Q: The target is a SUKH-3 domain containing protein from Hymenobacter, possibly a single domain of it. Its site features a strand phenylalanine that several binder side chains lean on.

Target sequence: MIAFAEDVEQALQEAGWYQGRSTDISQYQEVIEREGLPWNRAVHGFLSEFGGLLLHFVRHDGSLTSAHFHALRALGSDDAFWVPEKYAPRLPQHQLCVVGQAYNNQLLLFMDETGAMYGGFEDFLYLIAATGAEAIQAICLDLKFKEL

Starting minibinder: MTVEELRKEVKKELKELDLAERPKVFNNLKREFKKKYPKQFSKKVFKQFIKAVFAKNLSEAKVPNVGVTLEEFLKLFLKVIKKHKQ

This is the structural model for those sequences.
């Protein structure tokens, strides 16, 4: 796992993260599998460490924003059930599972079976990073994502 | 401009915007649609128009039957985008 930038690590720790965090994710897995979405090993590992956290940080324009990894809240978003129809056909990987939201719930976050993190907003699709940890850092540092 | 030409122009203008700008445009559009068509507005109607804008082609677009045409919606959308870019 990468070393987080100091500001990112502070935001994580203020949200309740610690090195080696392993939280009970059974509630997320049960509901997601019941809804027929493809829970995968990468999602399992990511949500075990970061599940339920709510991060606060500042974007480049100075605005305060947030990201969270409450998978059930993200699943309840208007676009979550369209991930198989709208985003999946545009990607090489096909096991896509919602894990959270970013930028005050404007960007849907989902992860494939390789651990890559994507962002979705309406018809727009982004590759955020190849891993969940790298994605958290890119989000908190307001980095540009690759548009797909 | 035809409806299809308007759809393409809206998509082109949106593609030029950064990630942070696109949600602001959509929020502004929702607000302007509600202001201009208050009796026709609902979150469901607005979402249906957005789905029609991004349908693969016009034959697959399911436009709400509420007395506002897709052409009128696209013209409003384009106006909102252009004002945002000013």

How do they meet?

A: That residue is the target's Phe124, touched by the binder's Leu14 in helix 1 and Arg22 and Phe26 in helix 2. Helix 2 also covers the target's Phe121 and Tyr126, while helix 3 faces acidic loops. All structures and outcomes here are predictions, with no measured affinities behind them. Each substitution is made in the binder and compared with the incumbent, the best design so far.

Q: Does Ala20Glu sacrifice binding strength?

A: No, predicted strength is preserved. Alanine at this helix 2 position only grazes the target's Arg59, and so does glutamate, forming no salt bridge despite the opposite charges. The starting design remains the incumbent.

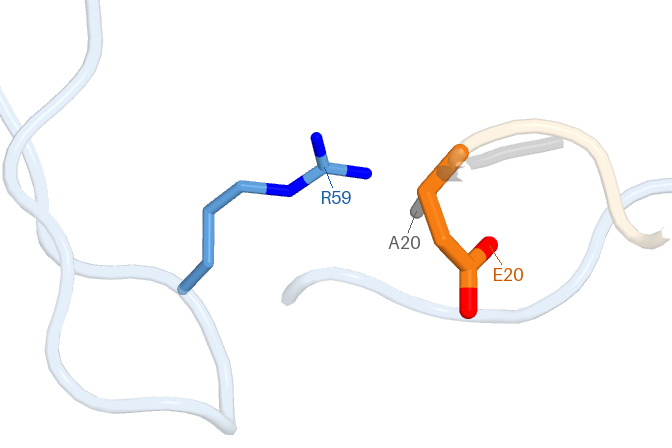
Ala20Glu beside Arg59, with the old side chain gray, the new one orange and target residues blue. Dashes in these pictures mark polar contacts in a single prediction; the text goes by what most predictions agree on, which may be fewer bonds.

Q: Does Phe26Asn weaken or strengthen binding?

A: It weakens predicted binding greatly. The phenylalanine rests against the target's Phe121, Glu122 and Phe124, and with asparagine no reliable pose emerges. A small polar amide is probably a poor cover for that largely aromatic surface.

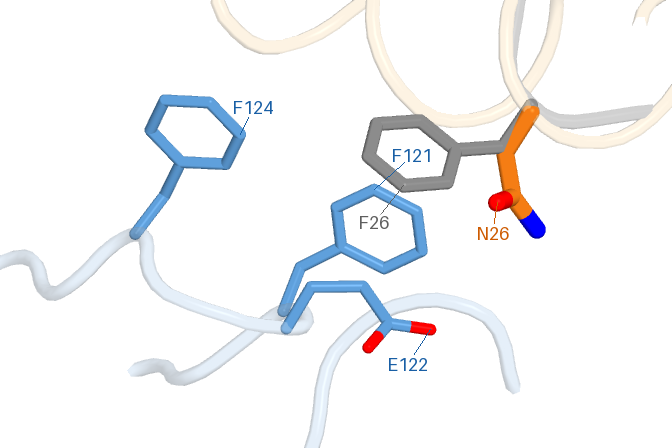
Phe26Asn laid onto the earlier pose, with the target's Phe121, Glu122 and Phe124.

Q: Is binding diminished in the Phe54Val mutant?

A: Yes, sharply diminished in the prediction. Phe54, in helix 3, lies against the target's Asp123, and the valine mutant has no convincing placement. Valine is still hydrophobic, so the ring's reach or flat shape may be what is missed.

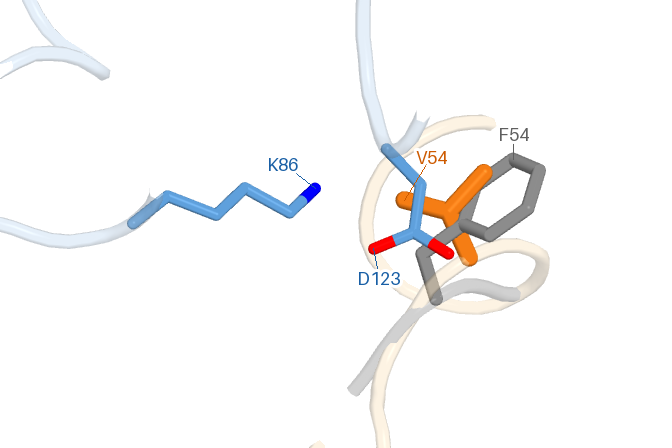
Phe54Val with the target's Lys86 and Asp123.

Q: Does Arg22Met show enhanced affinity over the incumbent?

A: No, computed affinity is far lower. Arg22 packs against the target's Phe121 and Phe124, hydrogen-bonds to Tyr126 and forms a salt bridge with Glu147. Methionine offers a long chain but cannot supply those polar links, which may explain why its pose is uncertain.

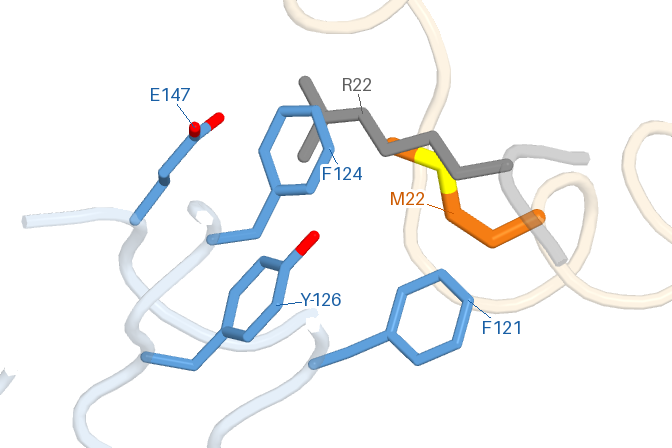
Arg22Met with the target's Phe121, Phe124, Tyr126 and Glu147.

Q: Is Ala20Ile something I'd regret ordering, binding-wise?

A: No, it is expected to improve binding. Where alanine hardly reaches the target's Arg59, isoleucine packs against it. Arginine's stem is hydrocarbon, so it can plausibly support a nonpolar neighbour. This mutant becomes the incumbent.

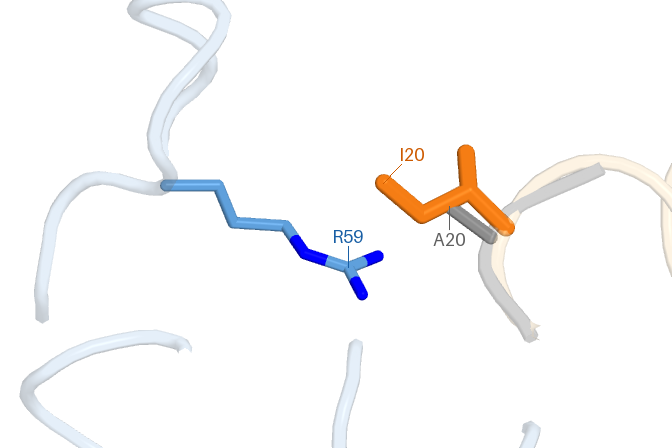
Ala20Ile beside the target's Arg59.

Q: Can the Lys43Arg mutant out-bind the incumbent?

A: No, the prediction is about a tie. Either side chain at this helix 3 position forms a salt bridge with the target's Asp78, so the two positive groups seem interchangeable. Lys43 stays.

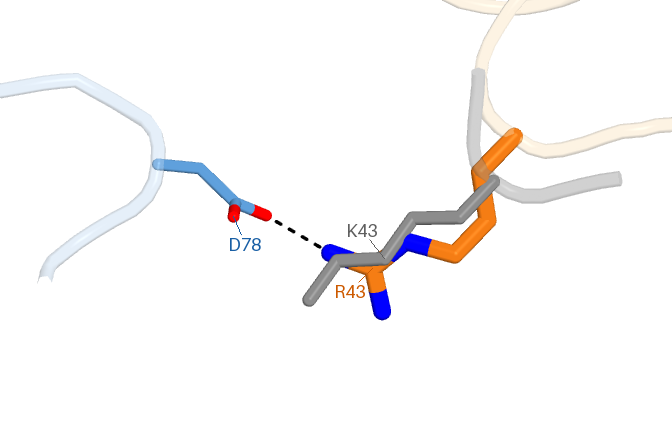
Lys43Arg beside the target's Asp78.

Q: Does Phe54Tyr sacrifice binding strength?

A: Yes, some predicted strength is sacrificed. Tyrosine packs against the target's Asp123 just as phenylalanine does, so the contacts don't explain the drop. The added hydroxyl may be awkward to accommodate, and Phe54 stays.

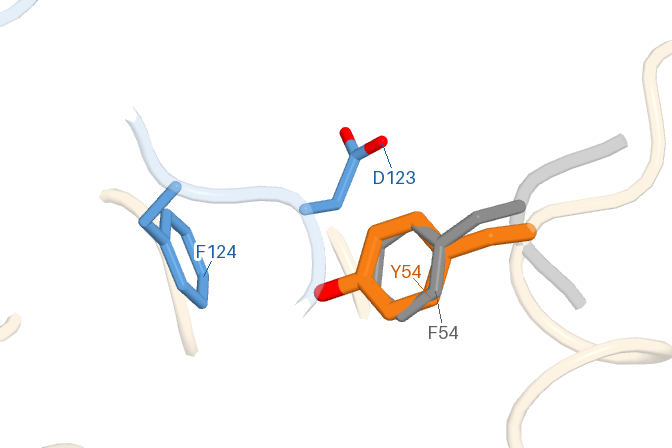
Phe54Tyr with the target's Asp123 and Phe124.

Q: Does Phe26Leu weaken or strengthen binding?

A: It weakens modelled binding severely, leaving no dependable pose. Leucine is nonpolar, yet it apparently cannot replace the ring against the target's Phe121, Glu122 and Phe124. Together with the asparagine result, this suggests a need for size and flatness as well as hydrophobicity.

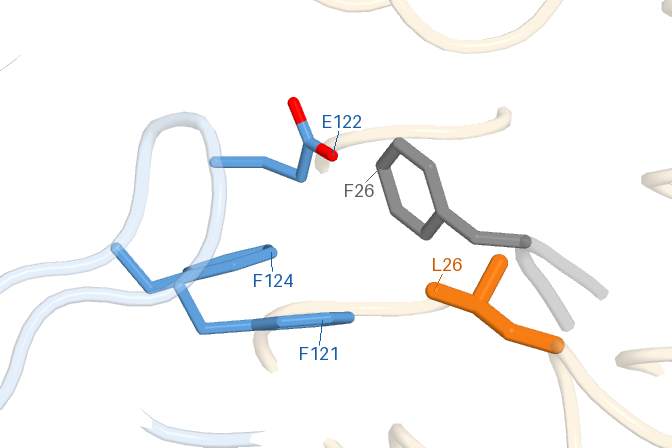
Phe26Leu with the target's Phe121, Glu122 and Phe124.

Q: Is binding diminished in the Lys11Arg mutant?

A: No, it is predicted to be enhanced. Neither side chain at this helix 1 position holds a lasting contact with the target. Elsewhere, the binder's Ile20 gains packing on the target's Asp61, and its Phe54 on the target's Phe124. The effect may be indirect, through how the helices sit. Arg11 joins Ile20 in the incumbent.

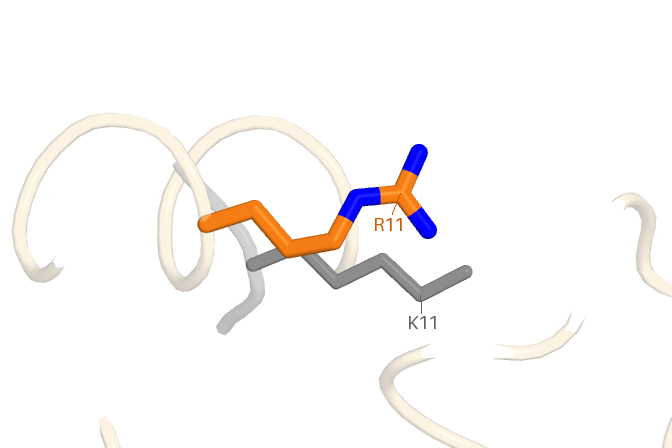
Lys11Arg, with no target residue close enough to be drawn.

Q: Does Ile20Asp show enhanced affinity over the incumbent?

A: No, predicted affinity falls steeply. Isoleucine now rests against the target's Arg59, His60 and Asp61, whereas aspartate yields no trustworthy pose. Glutamate was tolerated in the starting design, so negative charge alone is an incomplete explanation. Aspartate may forfeit the packing while holding its charge too near the target's Asp61, and it is also a poorer helix former.

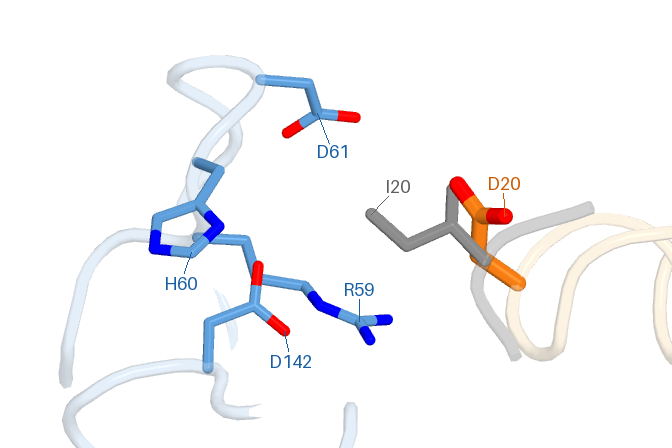
Ile20Asp with the target's Arg59, His60, Asp61 and Asp142.

Q: Would I regret ordering Phe26Gly, as far as binding goes?

A: Probably, since predicted binding gets much worse and the placement becomes uncertain. Glycine leaves no side chain to cover the target's Phe121, Glu122 and Phe124, and it may also loosen helix 2.

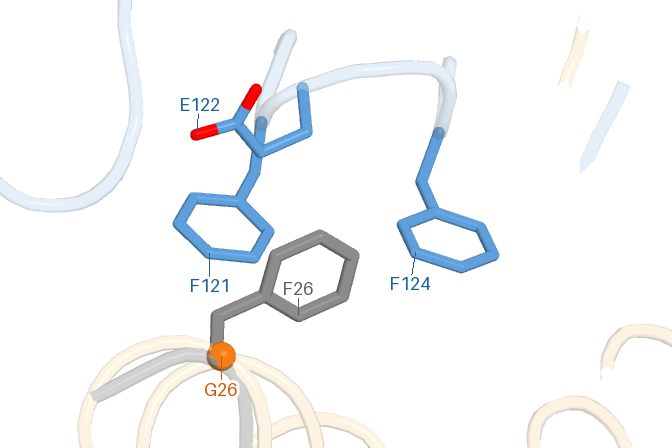
Phe26Gly laid onto the earlier pose, with the target's Phe121, Glu122 and Phe124.

Q: Can the Arg22Trp mutant out-bind the incumbent?

A: No, it falls far short in the prediction, with no settled pose. An indole might seem suited to the target's Phe121 and Phe124, but it cannot form arginine's salt bridge to Glu147 and is unlikely to reproduce the hydrogen bond to Tyr126. As with methionine, nonpolar bulk appears insufficient.

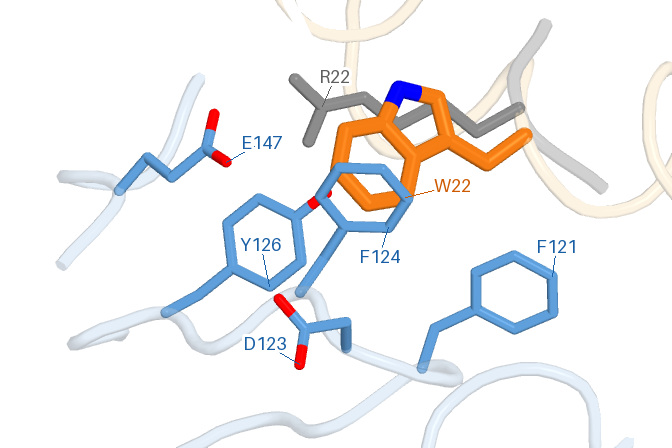
Arg22Trp laid onto the earlier pose, with the target's Phe121, Asp123, Phe124, Tyr126 and Glu147.

Q: Does Phe54Arg sacrifice binding strength?

A: Yes, a great deal of predicted strength is lost. Arginine keeps the packing against the target's Asp123 and Phe124 and even adds a salt bridge to Asp123. However, the binder's Leu14 loses the target's Phe124, and its Arg22 loses the target's Phe121. The new charge pair seems to come at the cost of the surrounding fit.

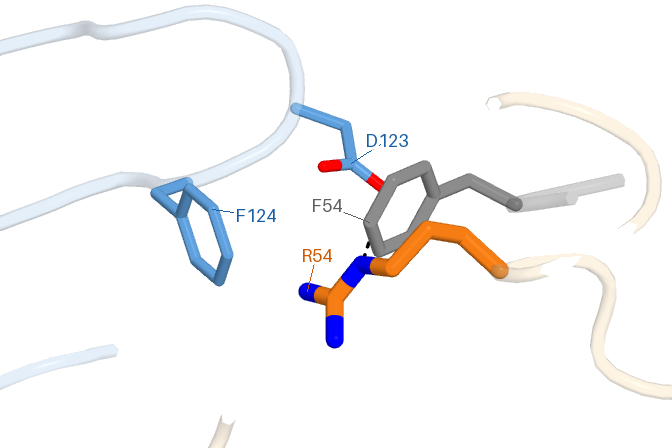
Phe54Arg with the target's Asp123 and Phe124.

Q: Does Lys47Arg weaken or strengthen binding?

A: Neither; predicted binding is steady. Lysine, in helix 3, pairs with the target's Glu122, while arginine only brushes Asp78. The binder's Lys51 meanwhile gains a salt bridge with the target's Glu85, which may compensate. Lys47 stays.

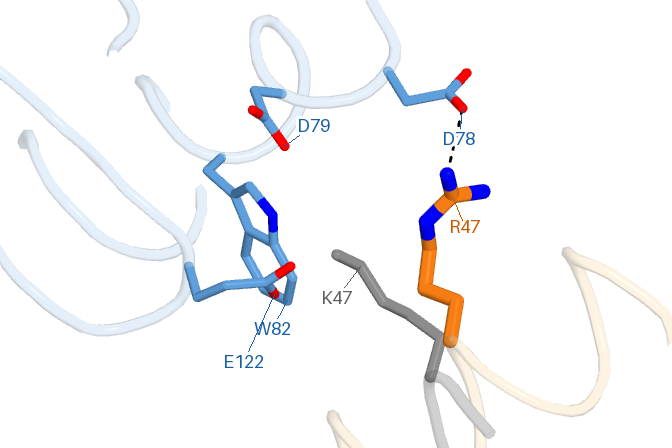
Lys47Arg with the target's Asp78, Asp79, Trp82 and Glu122.

Q: Is binding diminished in the Pro23Met mutant?

A: No, computed binding is enhanced. Proline touches the target's Gln106 and Phe121, and methionine keeps both while reaching Tyr103 and Leu107. The binder's Leu19 also gains packing on the target's Phe121, and its Asn27 a hydrogen bond to the target's Gln106. The longer, flexible chain probably fills this mostly nonpolar patch better, and removing proline may relax helix 2. Met23 is carried forward with Arg11 and Ile20.

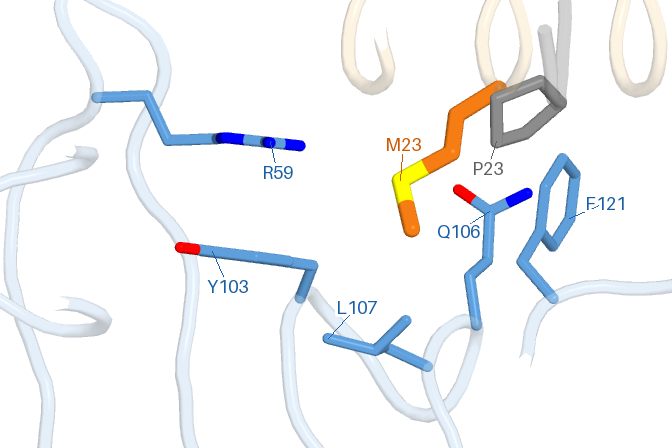
Pro23Met with the target's Arg59, Tyr103, Gln106, Leu107 and Phe121.

Q: Does Leu14Phe show enhanced affinity over the incumbent?

A: No, expected affinity is greatly diminished. The new ring touches the target's Phe124 as leucine does, but the binder's Phe26 loses its own contact with that residue. The extra bulk probably crowds a spot that several side chains must share.

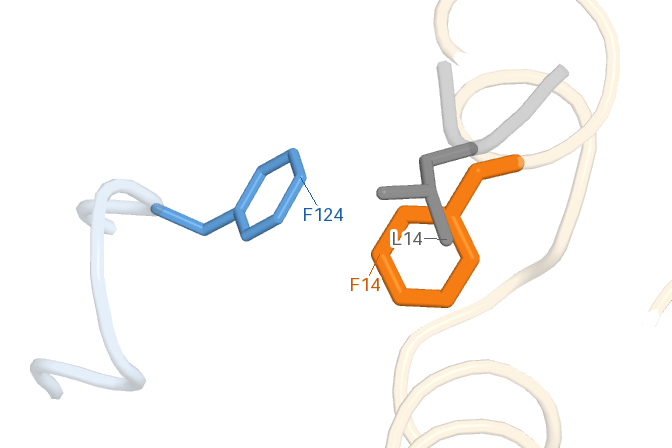
Leu14Phe beside the target's Phe124.

Q: Is Lys47Tyr an order I'd regret for binding?

A: Probably, as predicted binding gets worse. In the current incumbent, lysine bridges to the target's Asp79 and Glu122 and packs against Trp82. Tyrosine keeps only the Trp82 contact. The binder's Lys51 again picks up the target's Glu85, but this time binding still drops. Since arginine was tolerated, positive charge near these acidic loops seems to matter more than a particular pairing.

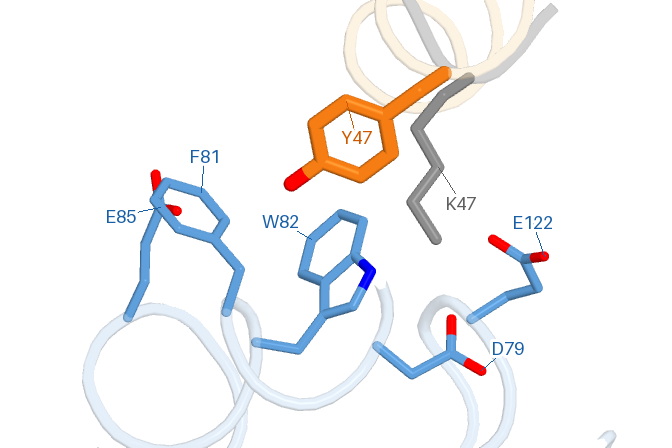
Lys47Tyr with the target's Asp79, Phe81, Trp82, Glu85 and Glu122.

Q: Can the Lys24Tyr mutant out-bind the incumbent?

A: No, they roughly tie in the prediction. This helix 2 position trades a salt bridge with the target's Asp61 for a hydrogen bond to it, and the binder's Ile20 loses its packing there. Either kind of polar link appears adequate, and Lys24 stays.

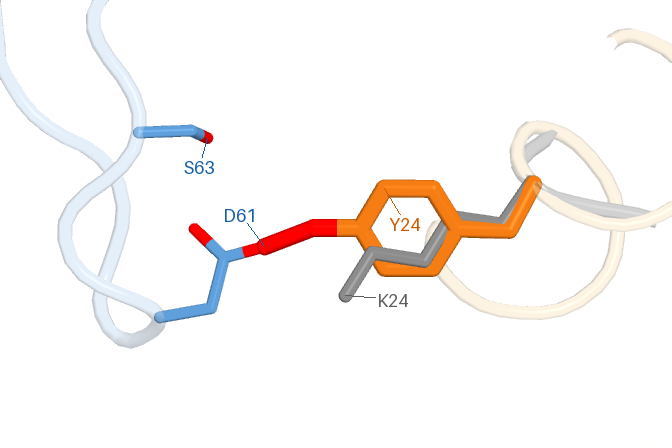
Lys24Tyr with the target's Asp61 and Ser63.

Q: Does Lys51Glu sacrifice binding strength?

A: No, modelled strength is preserved. Both side chains at this helix 3 position lie against the target's Trp82. The contact probably uses their hydrocarbon stems, so reversing the charge matters little. Lys51 stays.

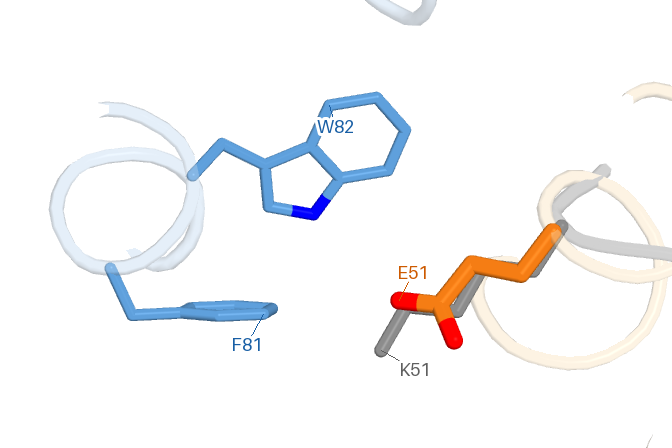
Lys51Glu with the target's Phe81 and Trp82.

Q: Which design comes out best overall?

A: The one combining Lys11Arg, Ala20Ile and Pro23Met. It is predicted to bind far better than the starting design, and its interface is modelled with confidence.

Final sequence: MTVEELRKEVRKELKELDLIERMKVFNNLKREFKKKYPKQFSKKVFKQFIKAVFAKNLSEAKVPNVGVTLEEFLKLFLKVIKKHKQ

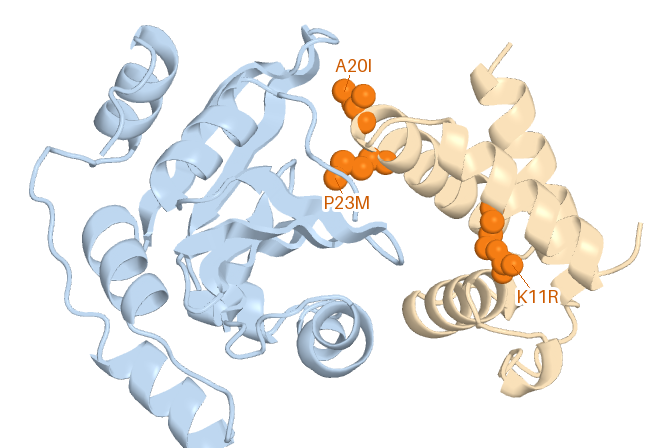
The whole final complex, with the target pale blue, the binder pale orange and side chains that differ from the start as orange spheres.

Q: What does this target want from a binder?

A: The predictions favor a close fit around the target's Phe121 and Phe124. On the binder, that means phenylalanine at 26 and 54, leucine at 14, and arginine at 22, where it combines packing with polar links to the target's Tyr126 and Glu147. The binder's Leu19 also packs broadly, though it is never varied.

Beside that core, they favor nonpolar reach: methionine at 23 toward the target's Tyr103 and Leu107, and isoleucine at 20 against the target's Arg59. Position 47 prefers a positive charge facing the acidic loops, and arginine at 11 appears to help indirectly. Positions 24, 43 and 51 tolerate the substitutions tried.

They disfavor smaller side chains at 26, methionine or tryptophan at 22, a bulky ring at 14, aspartate at 20 and tyrosine at 47. At 54, avoid valine, arginine and even tyrosine, and be wary of any added salt bridge that disturbs the packing around the target's aromatic rings.